Replacements in an antibody Fv directed at a bacterial YcfA family protein

The target is a bacterial protein of the YcfA family, or possibly one domain of it. The site spans a helix, adjoining strands and the loops around them.

Target sequence: MFLAKYVTLSVTEIPPVQRSGSMKVREVINRLETDGWYLARTKGSHRQFKHPDKTGTVTVSGKPNVDVPIGTLKNIWRQAQLEEE

Starting Fv: VH: QVQLKESGPGLVAPSQSLSITCTVSGFSLTSAAINWIRQPPGKGLEWLGMIHLSGVTFYNSALKSRLSITKDNSKSQVFLKMNSLQTDDTARYYCARIDLGKGPGGILDYWGQGTLVTVSA VL: DIQMTQTTSSLSASLGDRVTISCRASHDPEGFLNWYQQKPDGTLKLLIYYADDLESGVPSRFSGSGSGTDYSLTISNLEQEDVATYFCQQLEDGEITFGGGTKLEIK

Modelled complex:
Amino acid sequence: MFLAKYVTLSVTEIPPVQRSGSMKVREVINRLETDGWYLARTKGSHRQFKHPDKTGTVTVSGKPNVDVPIGTLKNIWRQAQLEEE
Amino acid sequence: QVQLKESGPGLVAPSQSLSITCTVSGFSLTSAAINWIRQPPGKGLEWLGMIHLSGVTFYNSALKSRLSITKDNSKSQVFLKMNSLQTDDTARYYCARIDLGKGPGGILDYWGQGTLVTVSA
Amino acid sequence: DIQMTQTTSSLSASLGDRVTISCRASHDPEGFLNWYQQKPDGTLKLLIYYADDLESGVPSRFSGSGSGTDYSLTISNLEQEDVATYFCQQLEDGEITFGGGTKLEIK
């Protein structure tokens, strides 16, 4: 049952590990936007995100339902100053 | 239950400013972006701008100089101001939500019913 | 300068027909393309997001398809309640752009 695993978590948190290192483009973007990143510019297939309180940009490419390769995902989290997932 | 409702002046004289309030319920403005869209009679939809949950704003580049979008998270209200109105600004004005839980890509999942604004001498 | 083109502005069909509404984007939305229905009273609702994902509560006779710059909305068994205007939409460079709309009528 999910409830026992969530007793120490806020109601908005979800357990971190449910898929073996794969996330879809739409999920990556959703995580960025939840942190306050917003889409600032699109160059071809590249979507550039900015944050009002963080420096730099984060770039995400691809269709919403495509898996993001693990190396690309690690770079995205590093640029976004977020935990690896 | 998610709801959005626009409240505006109905009739505005040319050269004056338009102020419309979008009052939301069933969700928090800290988890959603609110968009303004208008539709002139018999015509299509024209996006005016949005305010992101962070407070950052985006505007239709053709109208940017006349638009201001602000919000009050504690009152669950988003405000549209449009300056220098002309008769071709006559339209139904809608607010609509992009919910982060739904996902990215500008998905306008809930819309208000719209409020008619007529610009006439 | 992003444009969404729905070349058919008005379409008449019979009950039970299969109709297809087209949308062409000037810039590839990478599958981030949404469809909306506007009823005659002006109310708007989301039908399809991400080109082919059906919104909850929308009848399964609605479907979306497409890739690159070319997208379609299909209604496979037209009903009276489907009388509406249909808009495609994308978000690019922080701006939302709608197609010009396709008005569907029952003859």

Binder residues carry the prefix VH or VL, and residues without a prefix belong to the target. Numbering is sequential along each chain and follows no antibody scheme. All structures and binding effects here are computed predictions, not experimental findings.

In the starting design, CDR-H2 lies against Gly36, Tyr38 and Pro52, and CDR-H3 meets the helix at Arg26, Ile29 and Glu33. CDR-L3 contacts Leu39, Arg41 and Thr42, while CDR-L1 and CDR-L2 together reach Arg26, Ser45, Arg47 and Pro64. Each round is built on, and compared with, the best design so far, called the working design.

In round 1, as a result of VH Val56Trp, VH Phe58Ile and VL Glu30Val, predicted affinity roughly holds. Beforehand, both CDR-H2 residues rest on Tyr38, VH Val56 also meets Pro52, and VL Glu30 in CDR-L1 lies against Ser45. The variant cannot be placed reliably on the target, so its contacts are unknown. The replacements are not kept.

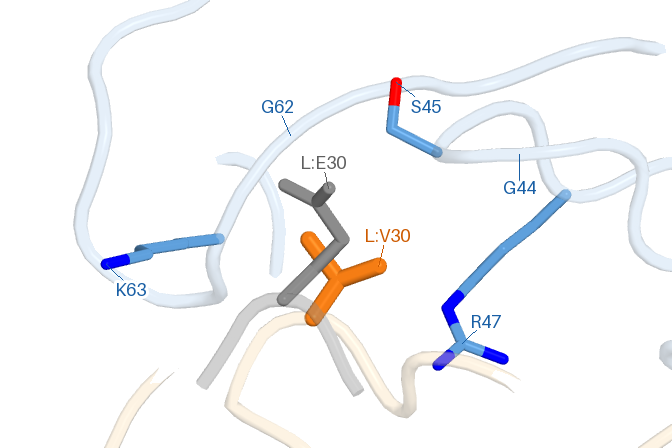
VL Glu30Val is shown with the old side chain in gray, the new one in orange, and target Gly44, Ser45, Arg47, Gly62 and Lys63 in blue. Each close-up shows one of several predicted models, with close polar atoms joined by dashes; a bond that most other predictions lack is treated as absent in the text.

In round 2, variant VL Pro29Phe gives a predicted affinity loss and is set aside. The CDR-L1 proline hydrogen-bonds to Arg47 through its backbone. Proline restricts backbone geometry and may help shape this loop, but the variant's binding mode is too uncertain to confirm that.

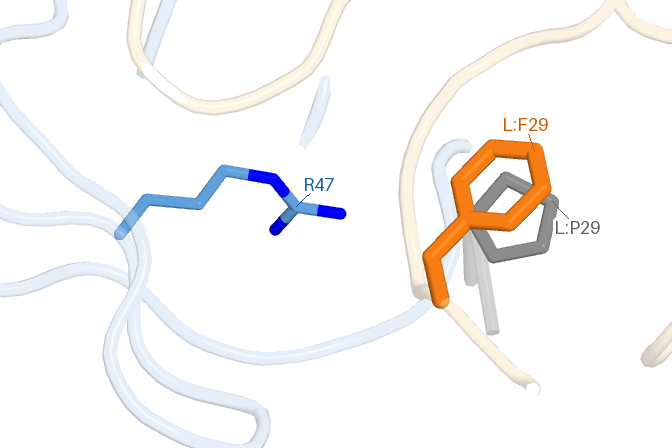
VL Pro29Phe is shown beside target Arg47.

Under VL Glu92Asp in round 3, modelled affinity hardly moves. The shorter CDR-L3 acid hydrogen-bonds to Thr42, where glutamate packs, and VL Leu91 loses contact with Leu39. The two changes may offset each other, and glutamate stays.

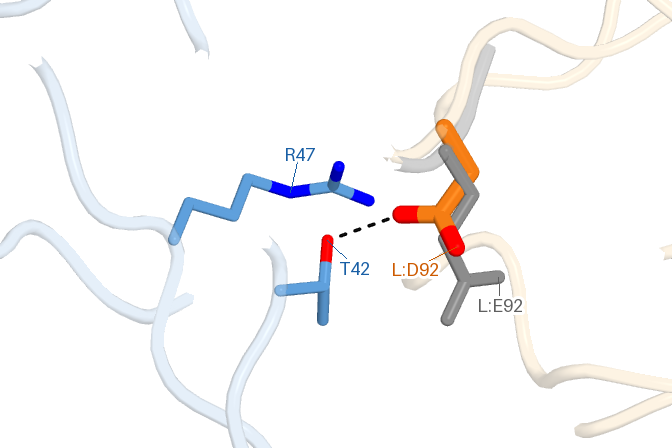
VL Glu92Asp is shown with target Thr42 and Arg47.

As a result of VL Asp93Asn in round 4, expected affinity is about unchanged. The CDR-L3 aspartate lies against Arg41 and hydrogen-bonds to the Thr42 backbone. Tolerance of a neutral amide suggests that the charge is not essential, although no dependable structure shows what asparagine does. Aspartate is retained.

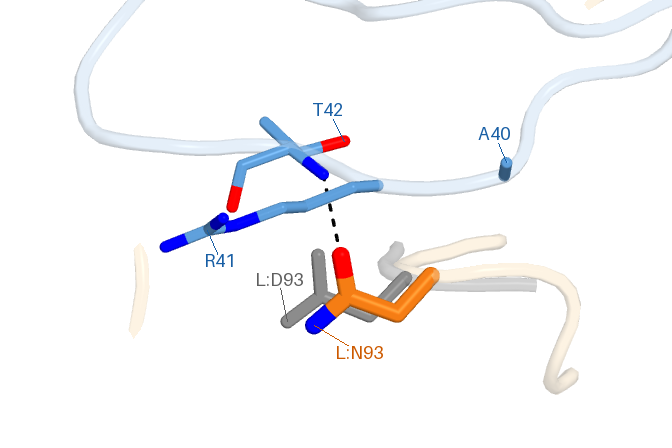
VL Asp93Asn is shown with target Ala40, Arg41 and Thr42.

In round 5, variant VL Gly94Ser gives a predicted affinity gain. Glycine at this CDR-L3 position only grazes Leu39 and Ala40, whereas serine hydrogen-bonds to the Leu39 backbone. A small hydroxyl side chain plausibly suits the strand because it can reach a main-chain polar group without crowding it. VL Ser94 enters the working design.

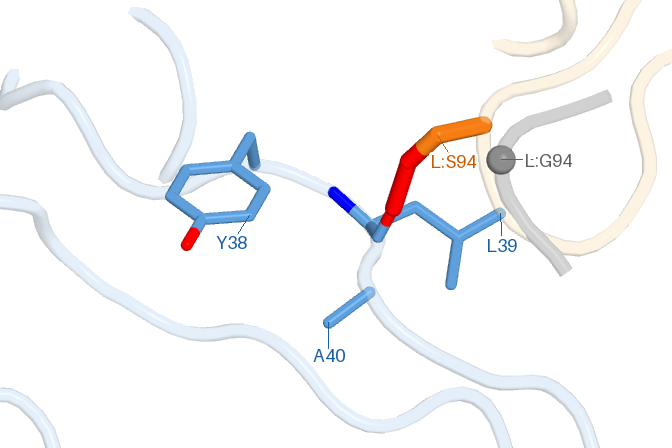
VL Gly94Ser is shown with target Tyr38, Leu39 and Ala40.

Under VH Leu100Tyr in round 6, computed affinity stays about level. Either residue at this CDR-H3 position contacts Glu33 and makes a backbone hydrogen bond to Asn30, but tyrosine gives up Thr34. New packing of VH His52 on Gly36, VH Pro104 on Asn30 and VL Phe32 on Ile29 brings no evident net benefit, and leucine stays.

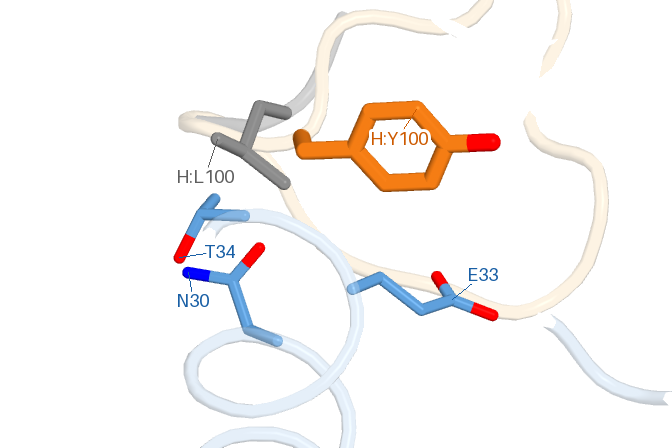
VH Leu100Tyr is shown with target Asn30, Glu33 and Thr34.

As a result of VL Gly31Asp and VL Phe32Tyr in round 7, predicted affinity increases. In CDR-L1, aspartate packs against Lys63 and Pro64, where glycine only brushes Pro64. Tyrosine keeps the phenylalanine's contacts with Arg47 and Pro64, adds Lys63, and hydrogen-bonds to the Gly62 backbone. An acid near a lysine and a hydroxyl near a loop backbone are both plausible contributors, and this round cannot separate them. Both are carried forward.

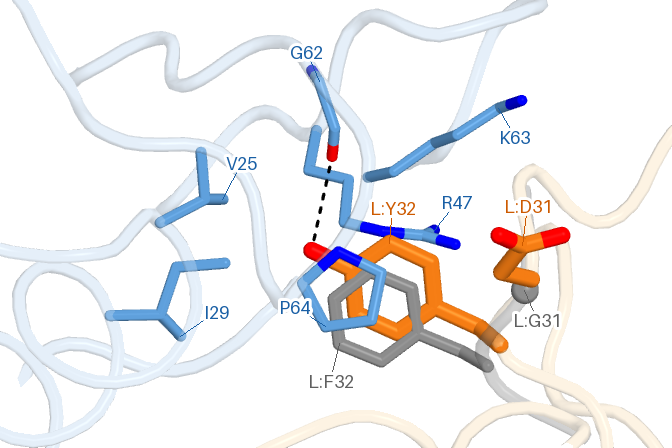
VL Gly31Asp and VL Phe32Tyr are shown with target residues including Arg47, Gly62, Lys63 and Pro64.

In round 8, variant VL Tyr32Val gives a large predicted affinity loss and is discarded. No reliable complex emerges. A short, branched side chain probably cannot span Arg47, Lys63 and Pro64 as the ring does, and it has no hydroxyl to offer Gly62.

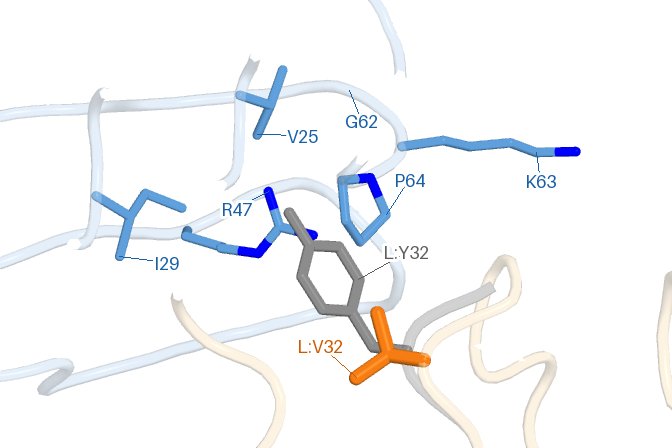
VL Tyr32Val is shown with target Val25, Ile29, Arg47, Gly62, Lys63 and Pro64.

Under VH Phe58Trp and VH Gly101Thr in round 9, modelled affinity moves downward. The larger CDR-H2 ring contacts Ala40 instead of Tyr38, while threonine in CDR-H3, like glycine, scarcely reaches Asn30. Leaving Tyr38 may be costly, but so may losing a flexible glycine. Neither replacement is kept.

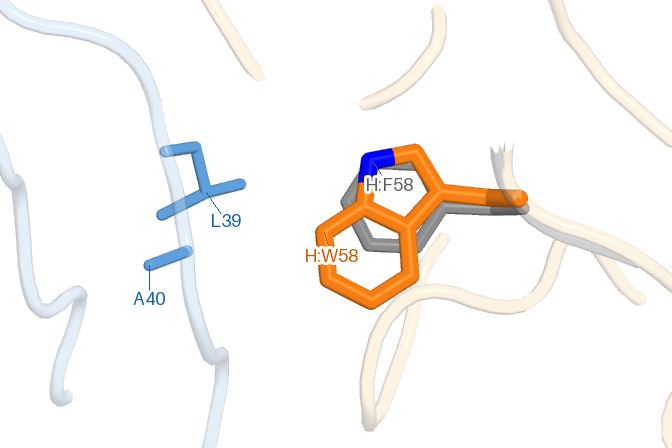
VH Phe58Trp is shown with target Leu39 and Ala40, with the earlier binder superposed on the new pose.

As a result of VH Pro104Tyr and VL Asp31Ile in round 10, expected affinity decreases sharply. In the working design, the CDR-H3 proline sits against Arg26 and Ile29, and the aspartate against Lys63 and Pro64. The variant's placement is uncertain. Added bulk at the helix, altered loop shape or removal of the acid near Lys63 could each contribute, and the pair is dropped.

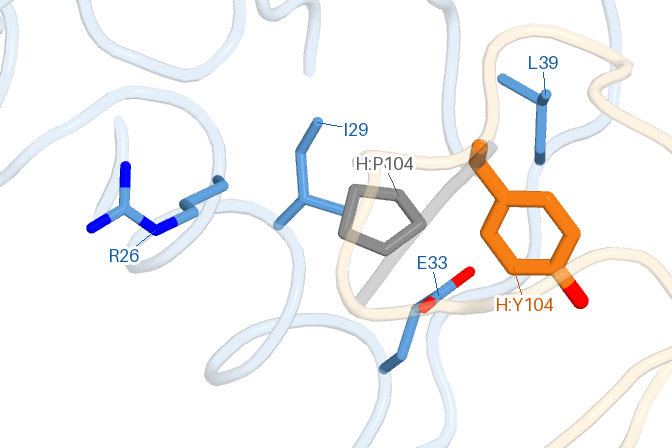
VH Pro104Tyr is shown with target Arg26, Ile29, Glu33 and Leu39.

In round 11, the variant with VL Pro29Val and VL Tyr32Pro gives a predicted affinity loss. Of the tyrosine's partners, proline keeps only Pro64. VL position 29 exchanges a now marginal contact with Arg47 for a backbone hydrogen bond to Lys63. Nearby, VL Asp28 gains a salt bridge to Lys63, and VL Glu30 packs against Gly62 and bonds to its backbone, while VL Asp31 loses Lys63 and Pro64 and VL Glu92 loses Thr42. CDR-L1 appears to rearrange without making up for what it loses, and the working design stands.

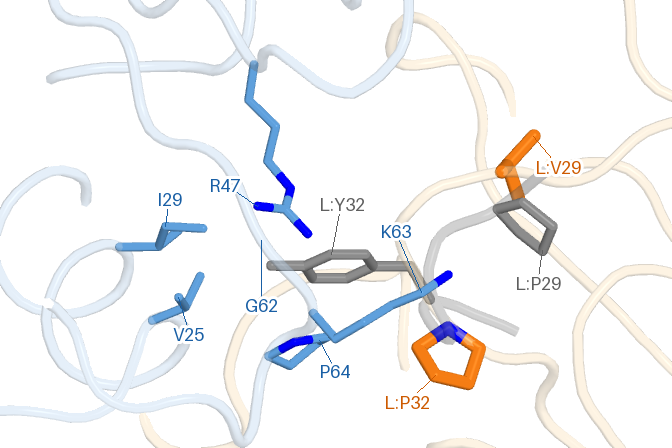
VL Pro29Val and VL Tyr32Pro are shown with target residues including Arg47, Gly62, Lys63 and Pro64.

Under VL Tyr32Glu in round 12, computed affinity moves steeply downward, and tyrosine stays. The variant yields no trustworthy geometry. Although Arg47 and Lys63 are basic, this result and that for valine suggest that the position needs a broad ring to pack against them, which opposite charge alone cannot replace.

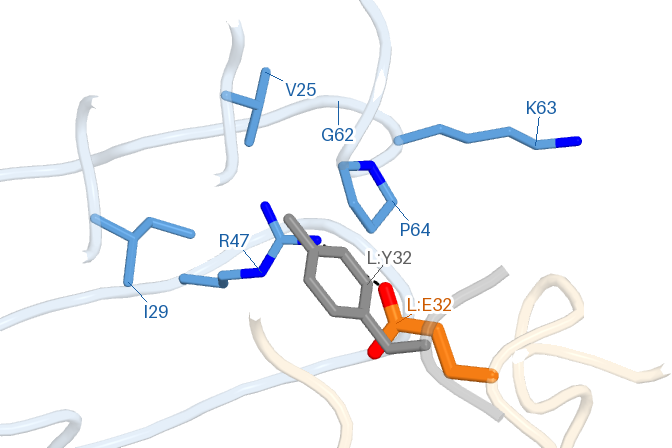
VL Tyr32Glu is shown with target Val25, Ile29, Arg47, Gly62, Lys63 and Pro64.

As a result of VL Glu30Tyr in round 13, predicted affinity increases. Glutamate packs only against Ser45, whereas tyrosine also covers Gly44, whose lack of a side chain may let a flat ring lie close to the backbone. Elsewhere, VL Asp53 in CDR-L2 gains a salt bridge to Arg26 as VH Pro104 loses that residue, so the benefit may not be wholly local. VL Tyr30 is adopted.

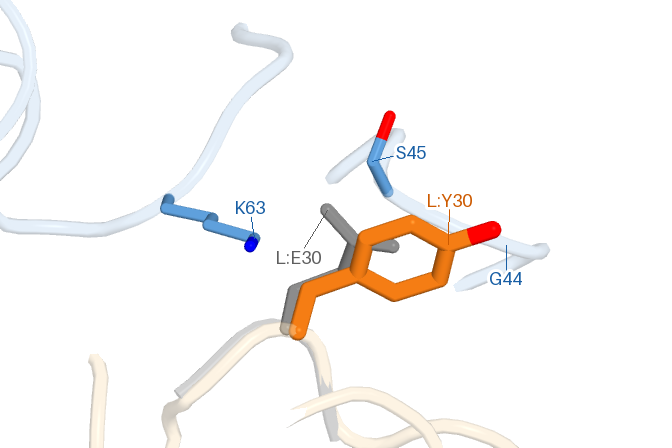
VL Glu30Tyr is shown with target Gly44, Ser45 and Lys63.

In round 14, the variant with VH Leu100Tyr, VH Gly103Asn and VL Glu92Tyr gives a predicted affinity gain. VL Glu92 at this stage hydrogen-bonds to Thr42. The tyrosine replacing it packs against Thr42 and Arg47, hydrogen-bonds to the Gly44 backbone, and bonds through its own backbone to Arg47. In CDR-H3, VH Tyr100 keeps Glu33 and trades packing on Thr34 for a backbone hydrogen bond to it, while VH position 103 shifts from grazing Glu33 to grazing Arg26 and Glu27.

Further off, VH His52 gains contact with Gly36 and a hydrogen bond to the Trp37 backbone, and VH Ser54 meets Pro52. VH Pro104 loses Ile29, VL Leu91 loses Leu39, and VL Ser94 loses a bond to the Ala40 backbone. Its new contacts make VL Tyr92 a plausible contributor, especially as VH Leu100Tyr alone is neutral in round 6, but its share is not isolated. All three replacements are carried forward.

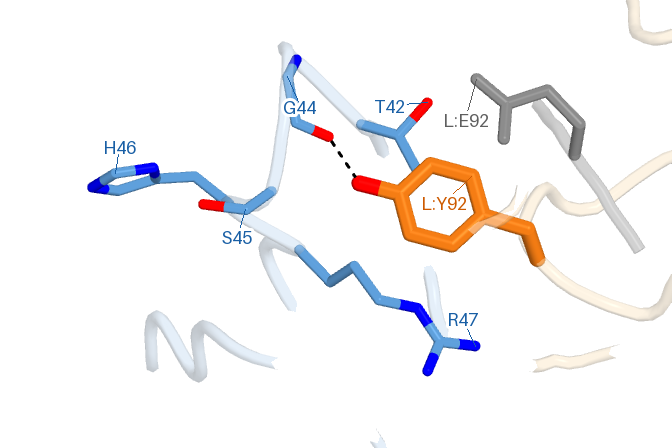
VL Glu92Tyr is shown with target Thr42, Gly44, Ser45, His46 and Arg47, with the earlier binder superposed on the new pose.

Under VH Phe58Trp, VH Lys102Asn and VL Tyr92Asn in round 15, modelled affinity moves downward. Tryptophan here keeps Tyr38 and adds Ala40, and VH position 102 in CDR-H3 loses its faint contact with Asn30. VL Asn92 merely skims Thr42, forfeiting Gly44 and Arg47. VL Tyr32 also loses a hydrogen bond to Arg47, though VH Pro104 gains Ile29 and Asn30. A looser hold on Arg47 is a reasonable explanation, but the VH replacements may share responsibility. None is kept.

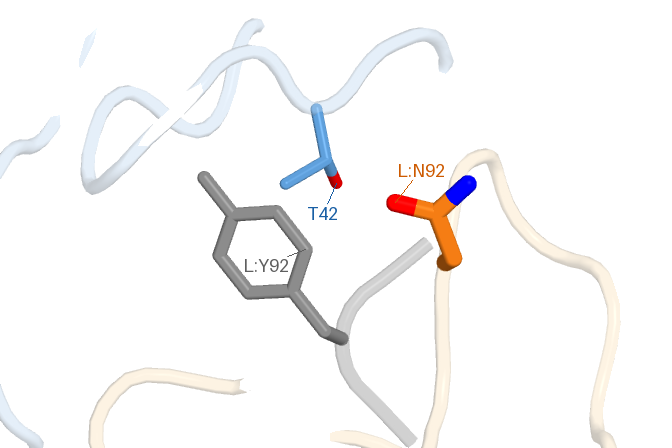
VL Tyr92Asn is shown with target Thr42, with the earlier binder superposed on the new pose.

As a result of VL Asp31Gly in round 16, expected affinity decreases. Restoring glycine reduces the packing on Lys63 and Pro64 to a slight touch on Pro64, and a new backbone hydrogen bond from VL Leu91 to Arg47 evidently does not compensate. Aspartate thus contributes in its own right, perhaps through both packing and charge, and is retained.

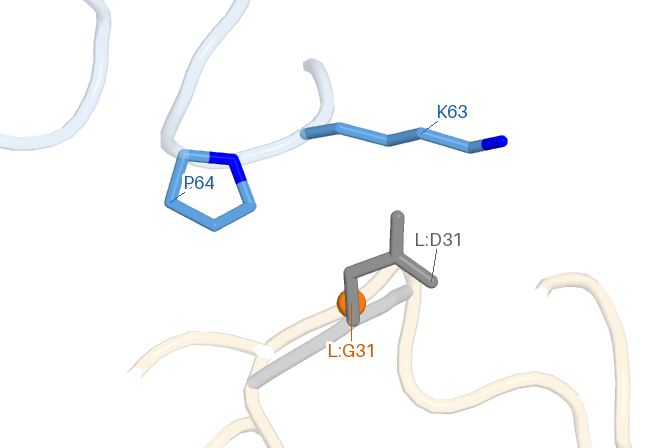
VL Asp31Gly is shown with target Lys63 and Pro64.

In round 17, the variant with VH Phe58Leu and VH Lys102Glu gives a predicted affinity gain. Leucine keeps the contact with Tyr38, and glutamate, like lysine, hardly meets Asn30, so the local contacts do not explain the result. VH His52 gains packing and a hydrogen bond with Glu33, and VH Val56 regains Pro52. Lost are the VH Tyr100 bond to Thr34, the VL Tyr30 contact with Gly44 and the VL Asp53 salt bridge. The smaller leucine may let CDR-H2 settle differently, or the charge reversal may suit a site with several basic residues. Both replacements are kept.

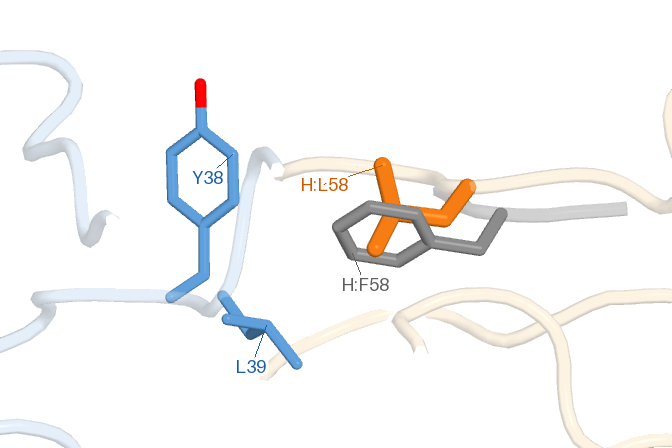
VH Phe58Leu is shown with target Tyr38 and Leu39.

The design from round 17 is the best overall, with a confidently modelled interface and predicted binding far better than at the start. It carries Phe58Leu, Leu100Tyr, Lys102Glu and Gly103Asn in VH, and Glu30Tyr, Gly31Asp, Phe32Tyr, Glu92Tyr and Gly94Ser in VL.

Final Fv: VH: QVQLKESGPGLVAPSQSLSITCTVSGFSLTSAAINWIRQPPGKGLEWLGMIHLSGVTLYNSALKSRLSITKDNSKSQVFLKMNSLQTDDTARYYCARIDYGENPGGILDYWGQGTLVTVSA VL: DIQMTQTTSSLSASLGDRVTISCRASHDPYDYLNWYQQKPDGTLKLLIYYADDLESGVPSRFSGSGSGTDYSLTISNLEQEDVATYFCQQLYDSEITFGGGTKLEIK

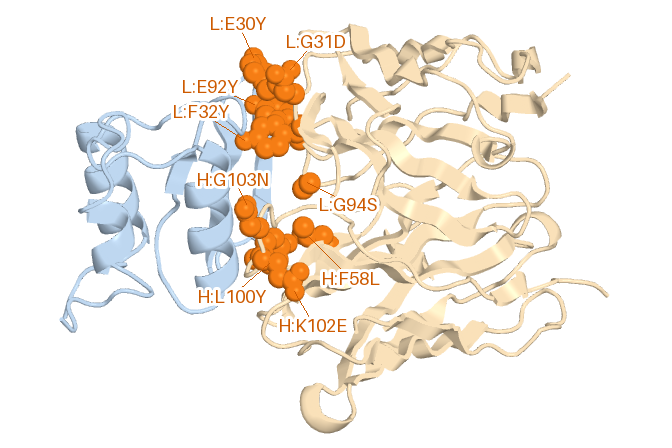
The final complex is shown with the target in pale blue, the binder in pale orange, and side chains that differ from the start as orange spheres.

Against this target, the predictions favor tyrosines around Arg47 that both pack and hydrogen-bond to loop backbone. In the final model, VL Tyr32 contacts Ile29, Arg47, Lys63 and Pro64 and bonds to Arg47 and Gly62, while VL Tyr92 covers Thr42, Ser45 and Arg47 and bonds to the Gly44 and Ser45 backbone. Single replacements support an aspartate at VL 31 beside Lys63, a tyrosine at VL 30 over Ser45, and a small polar serine at VL 94 by Leu39. On the VH side, the favored design places His52 and the aliphatic Val56 and Leu58 around target Tyr38, with VH Tyr100 and VH Pro104 on the helix, although their individual contributions are less certain.

The predictions most clearly disfavor exchanging the ring at VL 32 for a small or acidic side chain. They also argue against glycine at VL 31 and phenylalanine at VL 29. Tryptophan at VH 58, tyrosine at VH 104, isoleucine at VL 31, proline at VL 32 and asparagine at VL 92 warrant caution, but each is tested only alongside other replacements.